Interviewer: How does a binder grip a site where charged glutamates, which are comfortable in water, lie beside glycines with no side chain to hold? That is the problem posed by this HMA domain-containing protein from Actinomycetes.

The target sequence is: MDTTTDASAPVNAATDASLVEASFGVAGMTCGNCVAHVTQELTAIDGVDAVEVDLVNGGVSGVTVRSRAPISDAAIAAAVEEAGYRVAER

The starting design, an 87-residue minibinder, is: PPPPPEEMTLDELRRAALQNVRLARRIARRFDSARIRRLFRWVQDNFAHLKALRDAGDHELVLMVYERIERLTRRIIRVAAEIRRRQ

Designer: It has to match both charge and shape, here using its second and third helices. All the structures and binding changes we discuss are computed, with nothing measured in a lab. Each mutant is compared with the parent, meaning the best design so far.

Interviewer: Rank W42L against the parent. Which binds more strongly?

Designer: The parent, by a wide predicted margin. Binder Trp42, in helix 2, rests against the target's His37, Gln40, Glu41 and Ala83. With leucine, no reliable binding arrangement emerges. I infer that the smaller side chain cannot span the surface covered by the broad aromatic ring.

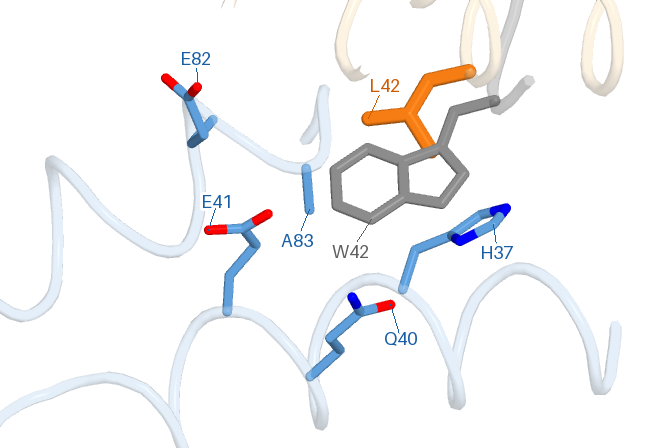
W42L, with the old side chain in gray, the new one in orange, and target His37, Gln40, Glu41, Glu82 and Ala83 in blue. In every panel, a dashed line is a polar contact in that particular model; a bond that most other predictions lack is treated as absent in the text.

Interviewer: How does binding shift, if at all, with D45S?

Designer: It is predicted to shift sharply downward. Binder Asp45, a turn further along helix 2, touches target His37 and hydrogen bonds to it. The serine mutant cannot be placed on the target with confidence. Serine can also hydrogen bond, but may lack the reach or negative charge that suits this histidine.

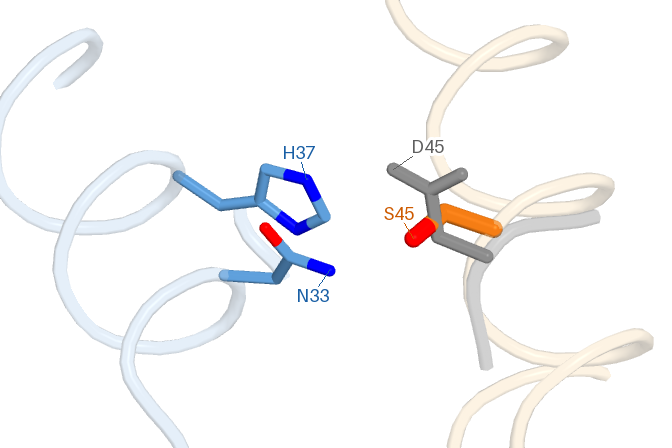
D45S beside target Asn33 and His37.

Interviewer: How's binding affected by R38A?

Designer: Very negatively, in the prediction. Arg38 in the binder's second helix forms salt bridges with two target glutamates, Glu41 and Glu82. Alanine can pair with neither, which probably explains why the mutant has no well-defined docking position.

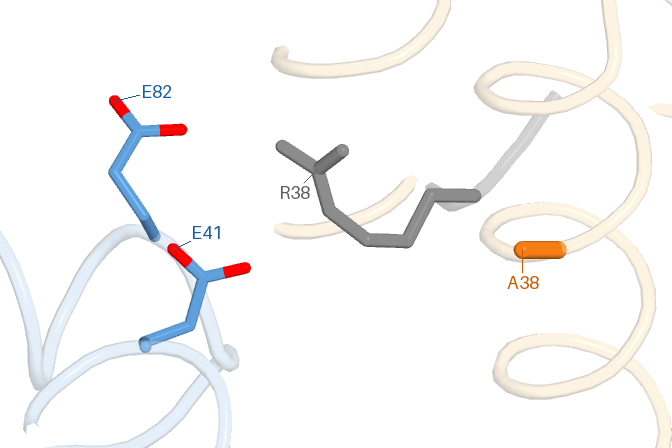
R38A with target Glu41 and Glu82.

Interviewer: Is binding gained or reduced with R68L?

Designer: Neither; predicted binding is about unchanged, so the parent stays. Binder Arg68, in helix 3, hydrogen bonds to the backbone of target Gly28 and lies against Gly84 and Tyr85. Leucine gives up the hydrogen bond but keeps the packing, suggesting that a nonpolar side chain is enough here.

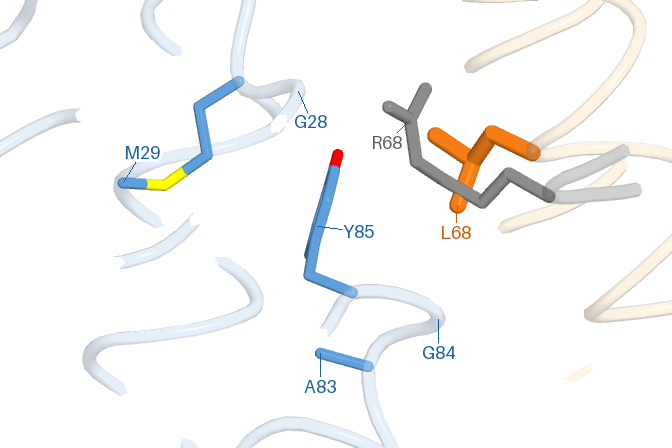
R68L among target Gly28, Met29, Ala83, Gly84 and Tyr85.

Interviewer: If the V65I mutant were built, would it beat the parent?

Designer: Probably not; they are predicted to be even, and valine stays. Neither side chain at this helix 3 position makes steady contact with the target. Elsewhere, binder Leu61 comes to touch target Thr30, while binder His49 loses its hydrogen bond to that threonine. Those differences may offset each other.

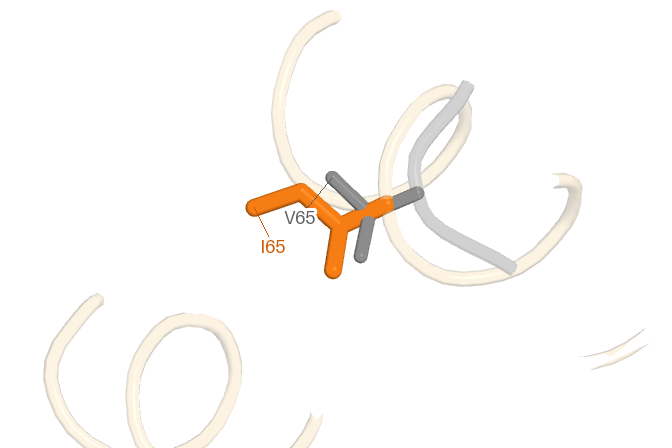
V65I, with no target residue close enough to draw.

Interviewer: Which binds more strongly, D45P or the parent?

Designer: The parent is predicted to be far stronger. The mutant has no credible bound arrangement. Proline removes the carboxylate that bonds to target His37 and may also distort helix 2. Since serine fares badly too, losing the aspartate could be explanation enough.

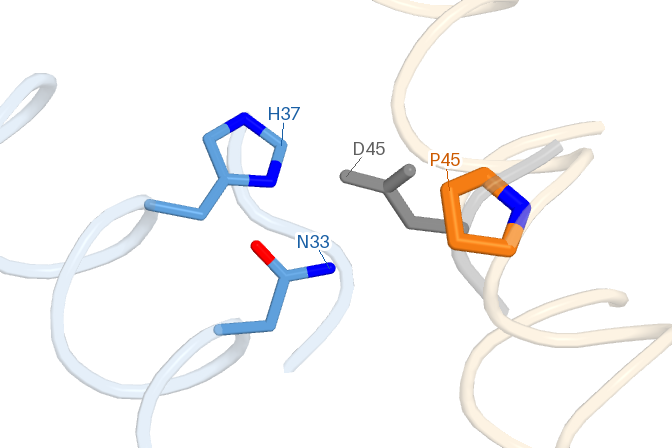
D45P beside target Asn33 and His37.

Interviewer: Can you tell me whether R35A shifts binding?

Designer: Computed binding drops steeply. Binder Arg35, in helix 2, makes a salt bridge with target Glu82, and with alanine the placement of the binder becomes uncertain. Binder Arg38 and Arg75 also pair with that glutamate in the parent, but apparently cannot make up for the loss.

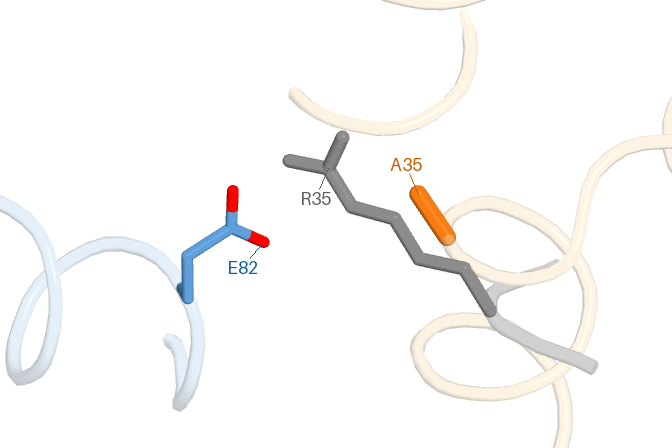
R35A with target Glu82.

Interviewer: How does M64V affect binding?

Designer: It doesn't, really, as modelled, so methionine stays. Binder Met64, in helix 3, leans on target Gly28, whereas the shorter valine only grazes it. That contact seems to contribute little.

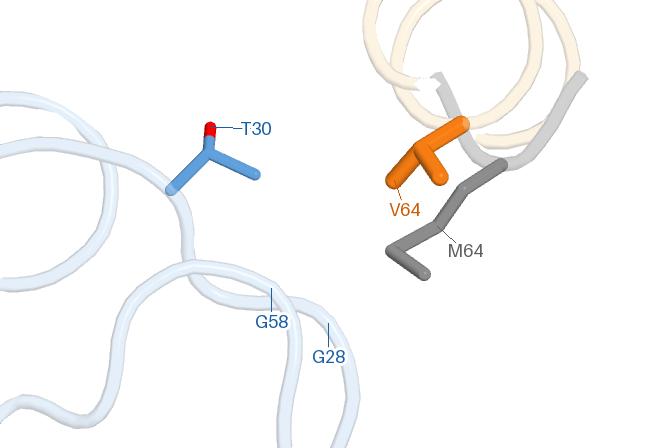
M64V near target Gly28, Thr30 and Gly58.

Interviewer: Does R38L gain binding or reduce it?

Designer: It greatly reduces predicted binding, leaving no dependable picture of the complex. Leucine offers more nonpolar bulk than alanine, yet it likewise cannot form salt bridges with target Glu41 and Glu82. Together, the two mutants suggest that this binder position needs arginine's charge and reach.

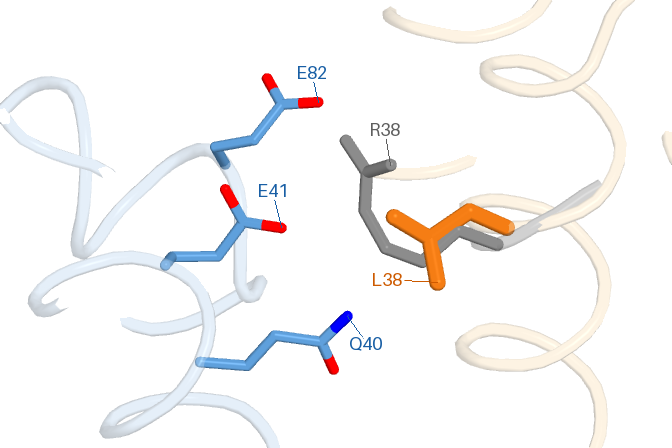
R38L with target Gln40, Glu41 and Glu82.

Interviewer: Would L39R outdo the parent?

Designer: Probably not; it is expected to fall far short. Binder Leu39, in helix 2, sits against target Glu82, so a positive charge might look attractive. Yet the mutant finds no convincing fit. Perhaps another arginine crowds the three already around that glutamate, or cannot reproduce leucine's packing.

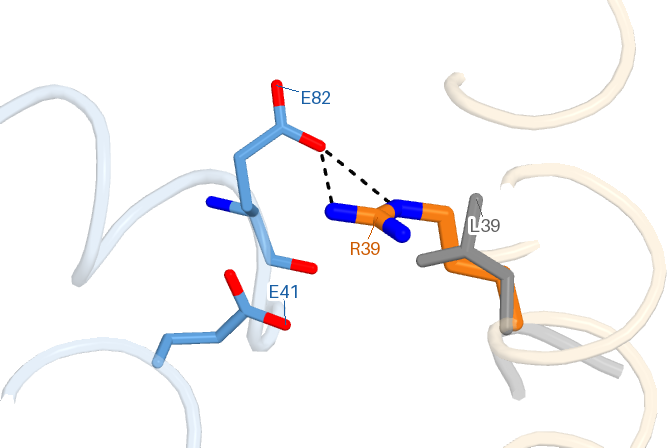
L39R near target Glu41 and Glu82.

Interviewer: How does L72F rank against the parent?

Designer: Far below it in predicted strength. Binder Leu72, in helix 3, rests on target Gly84, where the lack of a side chain allows a close approach to the backbone. With phenylalanine the docking is unresolved. The rigid ring may be too large for that space.

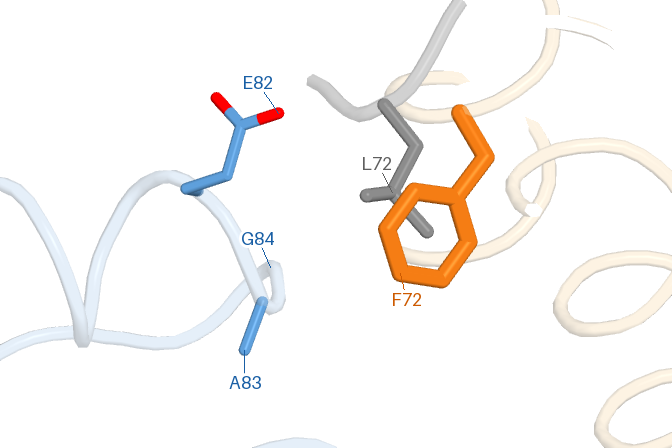
L72F beside target Glu82, Ala83 and Gly84.

Interviewer: Which way, if any, does binding shift with R68V?

Designer: Strongly upward in the prediction, and this mutant becomes the parent. Valine loses the hydrogen bond to target Gly28 but still fits against Gly84 and Tyr85. Two packing contacts appear nearby: binder Val65 meets target Thr30, and binder Arg71 settles against target Gly84.

Removing the charge cannot be the whole explanation, because leucine does that without a predicted gain. I infer that valine's shorter, branched shape lets helix 3 sit more snugly on the target.

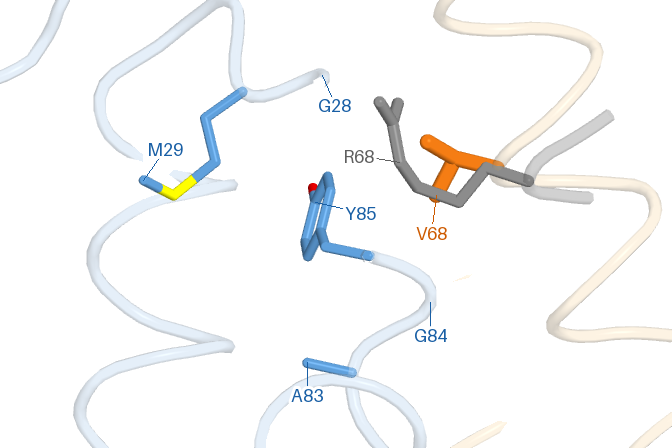
R68V among target Gly28, Met29, Ala83, Gly84 and Tyr85.

Interviewer: With binder Val68 in place, how's binding affected by R75L?

Designer: Negatively, according to the prediction, so arginine stays. From helix 3, binder Arg75 touches target Glu82, forms a salt bridge with it and hydrogen bonds to the backbone of Glu81. Leucine retains only the packing against Glu82, which suggests that the polar interactions matter.

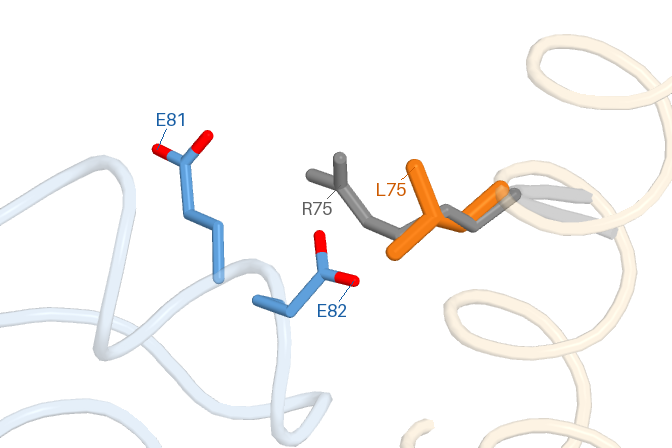
R75L with target Glu81 and Glu82.

Interviewer: Is binding gained or reduced with W42Y?

Designer: Gained, as modelled, and Tyr42 joins Val68 in the new parent. Before this change, the tryptophan contacts target His37, Glu41 and Ala83. Tyrosine covers those plus Gln40, and hydrogen bonds to both Gln40 and Glu41. Binder Leu39 also regains its contact with target Glu82, while binder Arg71 loses its packing against target Gly84.

Unlike leucine at this position, tyrosine preserves an aromatic face, and its hydroxyl plausibly suits the polar side chains around it.

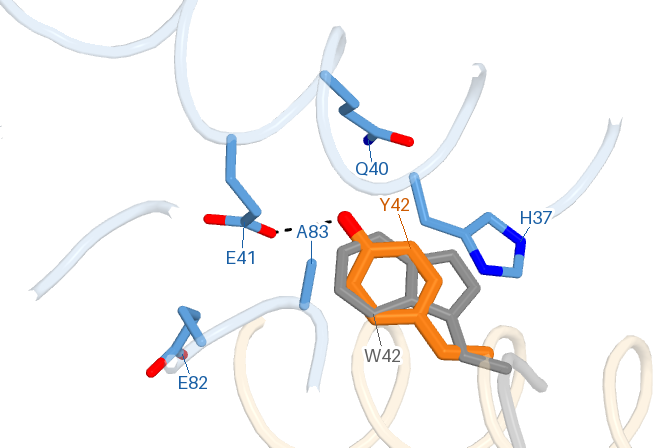
W42Y with target His37, Gln40, Glu41, Glu82 and Ala83.

Interviewer: Assuming R41E were made in the binder, would it beat that parent?

Designer: Probably not; their predicted binding is about equal, and the change is not kept. Binder Arg41, in helix 2, hydrogen bonds to target Gln40, while a glutamate in its place has no lasting target contact. Even reversing the charge is tolerated, so that bond looks dispensable.

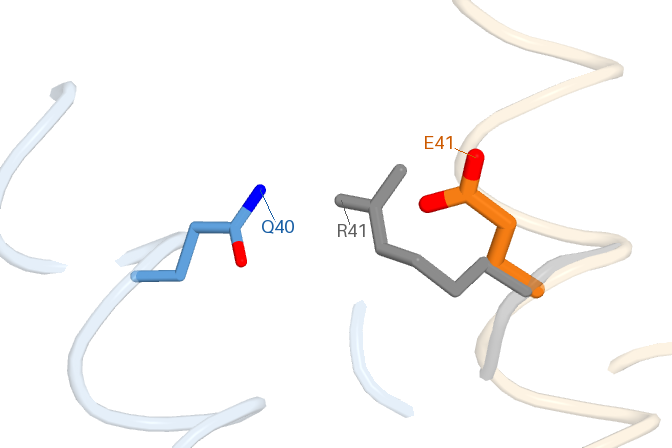
R41E near target Gln40.

Interviewer: Between L10P and the parent, which is stronger?

Designer: Neither; they look equivalent in the prediction, and leucine stays. Binder position 10 lies in helix 1, where neither residue consistently touches the target. That may explain the indifference, though it doesn't establish that proline leaves the binder's stability intact.

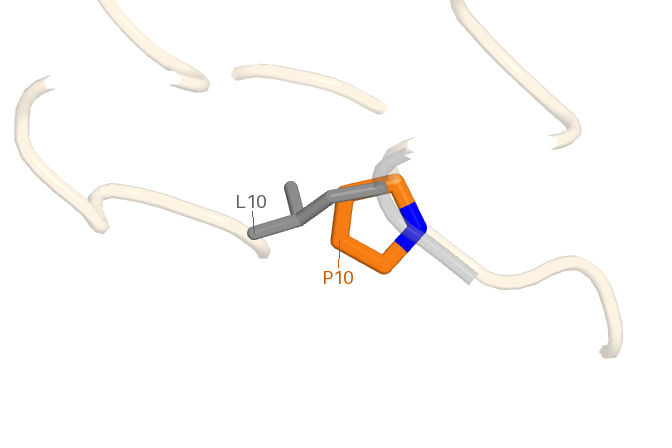
L10P, with no target residue near enough to be shown.

Interviewer: How does binding shift, if at all, with R41G?

Designer: It doesn't appreciably shift, as computed, so the parent stands. Glycine loses the binder arginine's contact with target Gln40, and binder Tyr42 loses its hydrogen bond to that glutamine too. Tyrosine's advantage may therefore owe more to its packing or its bond to target Glu41.

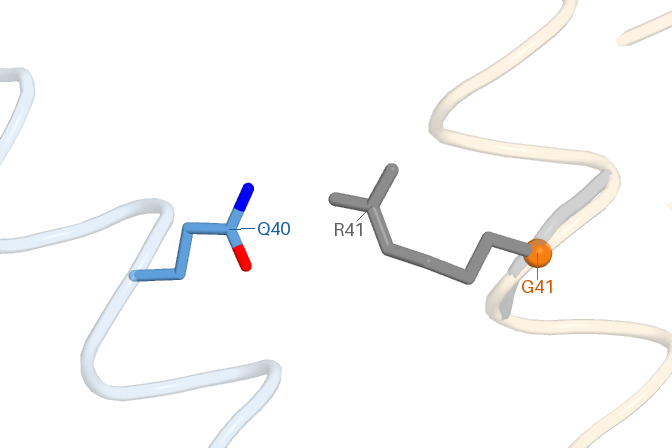
R41G near target Gln40.

Interviewer: Which design comes out best overall?

Designer: The one carrying R68V and W42Y. It is predicted to bind far better than the starting design, and its interface is modelled with confidence.

Its sequence is: PPPPPEEMTLDELRRAALQNVRLARRIARRFDSARIRRLFRYVQDNFAHLKALRDAGDHELVLMVYEVIERLTRRIIRVAAEIRRRQ

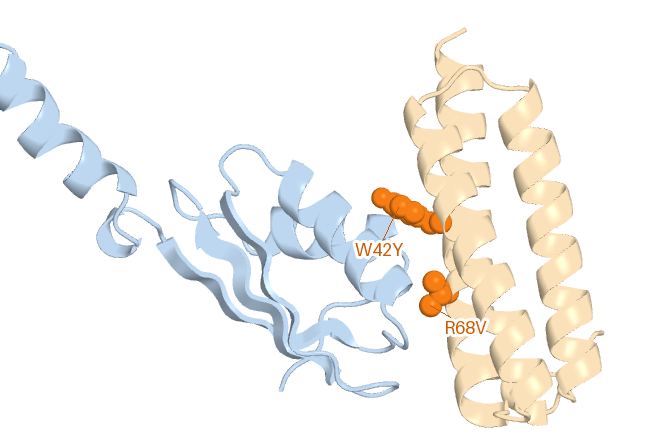
The final complex, with the target in pale blue, the binder in pale orange, and the changed side chains Tyr42 and Val68 as orange spheres.

Interviewer: So what does this target want from a binder?

Designer: The predictions favor long, positive side chains facing its glutamates: binder Arg35, Arg38 and Arg75 around target Glu82, with Arg38 also reaching target Glu41. They favor an aromatic ring at binder position 42, tyrosine ahead of tryptophan, and aspartate at 45 to meet target His37. Against target Gly84 and its neighbors, they prefer nonpolar side chains of modest size, with valine at binder position 68 and leucine at 72.

Binder positions 10, 41, 64 and 65 appear tolerant of the changes tried, a reminder that not every modelled contact is needed. The predictions argue against removing the salt-bridging arginines, adding another at 39, swapping the ring at 42 for leucine, replacing Asp45 with serine or proline, or enlarging Leu72 to phenylalanine.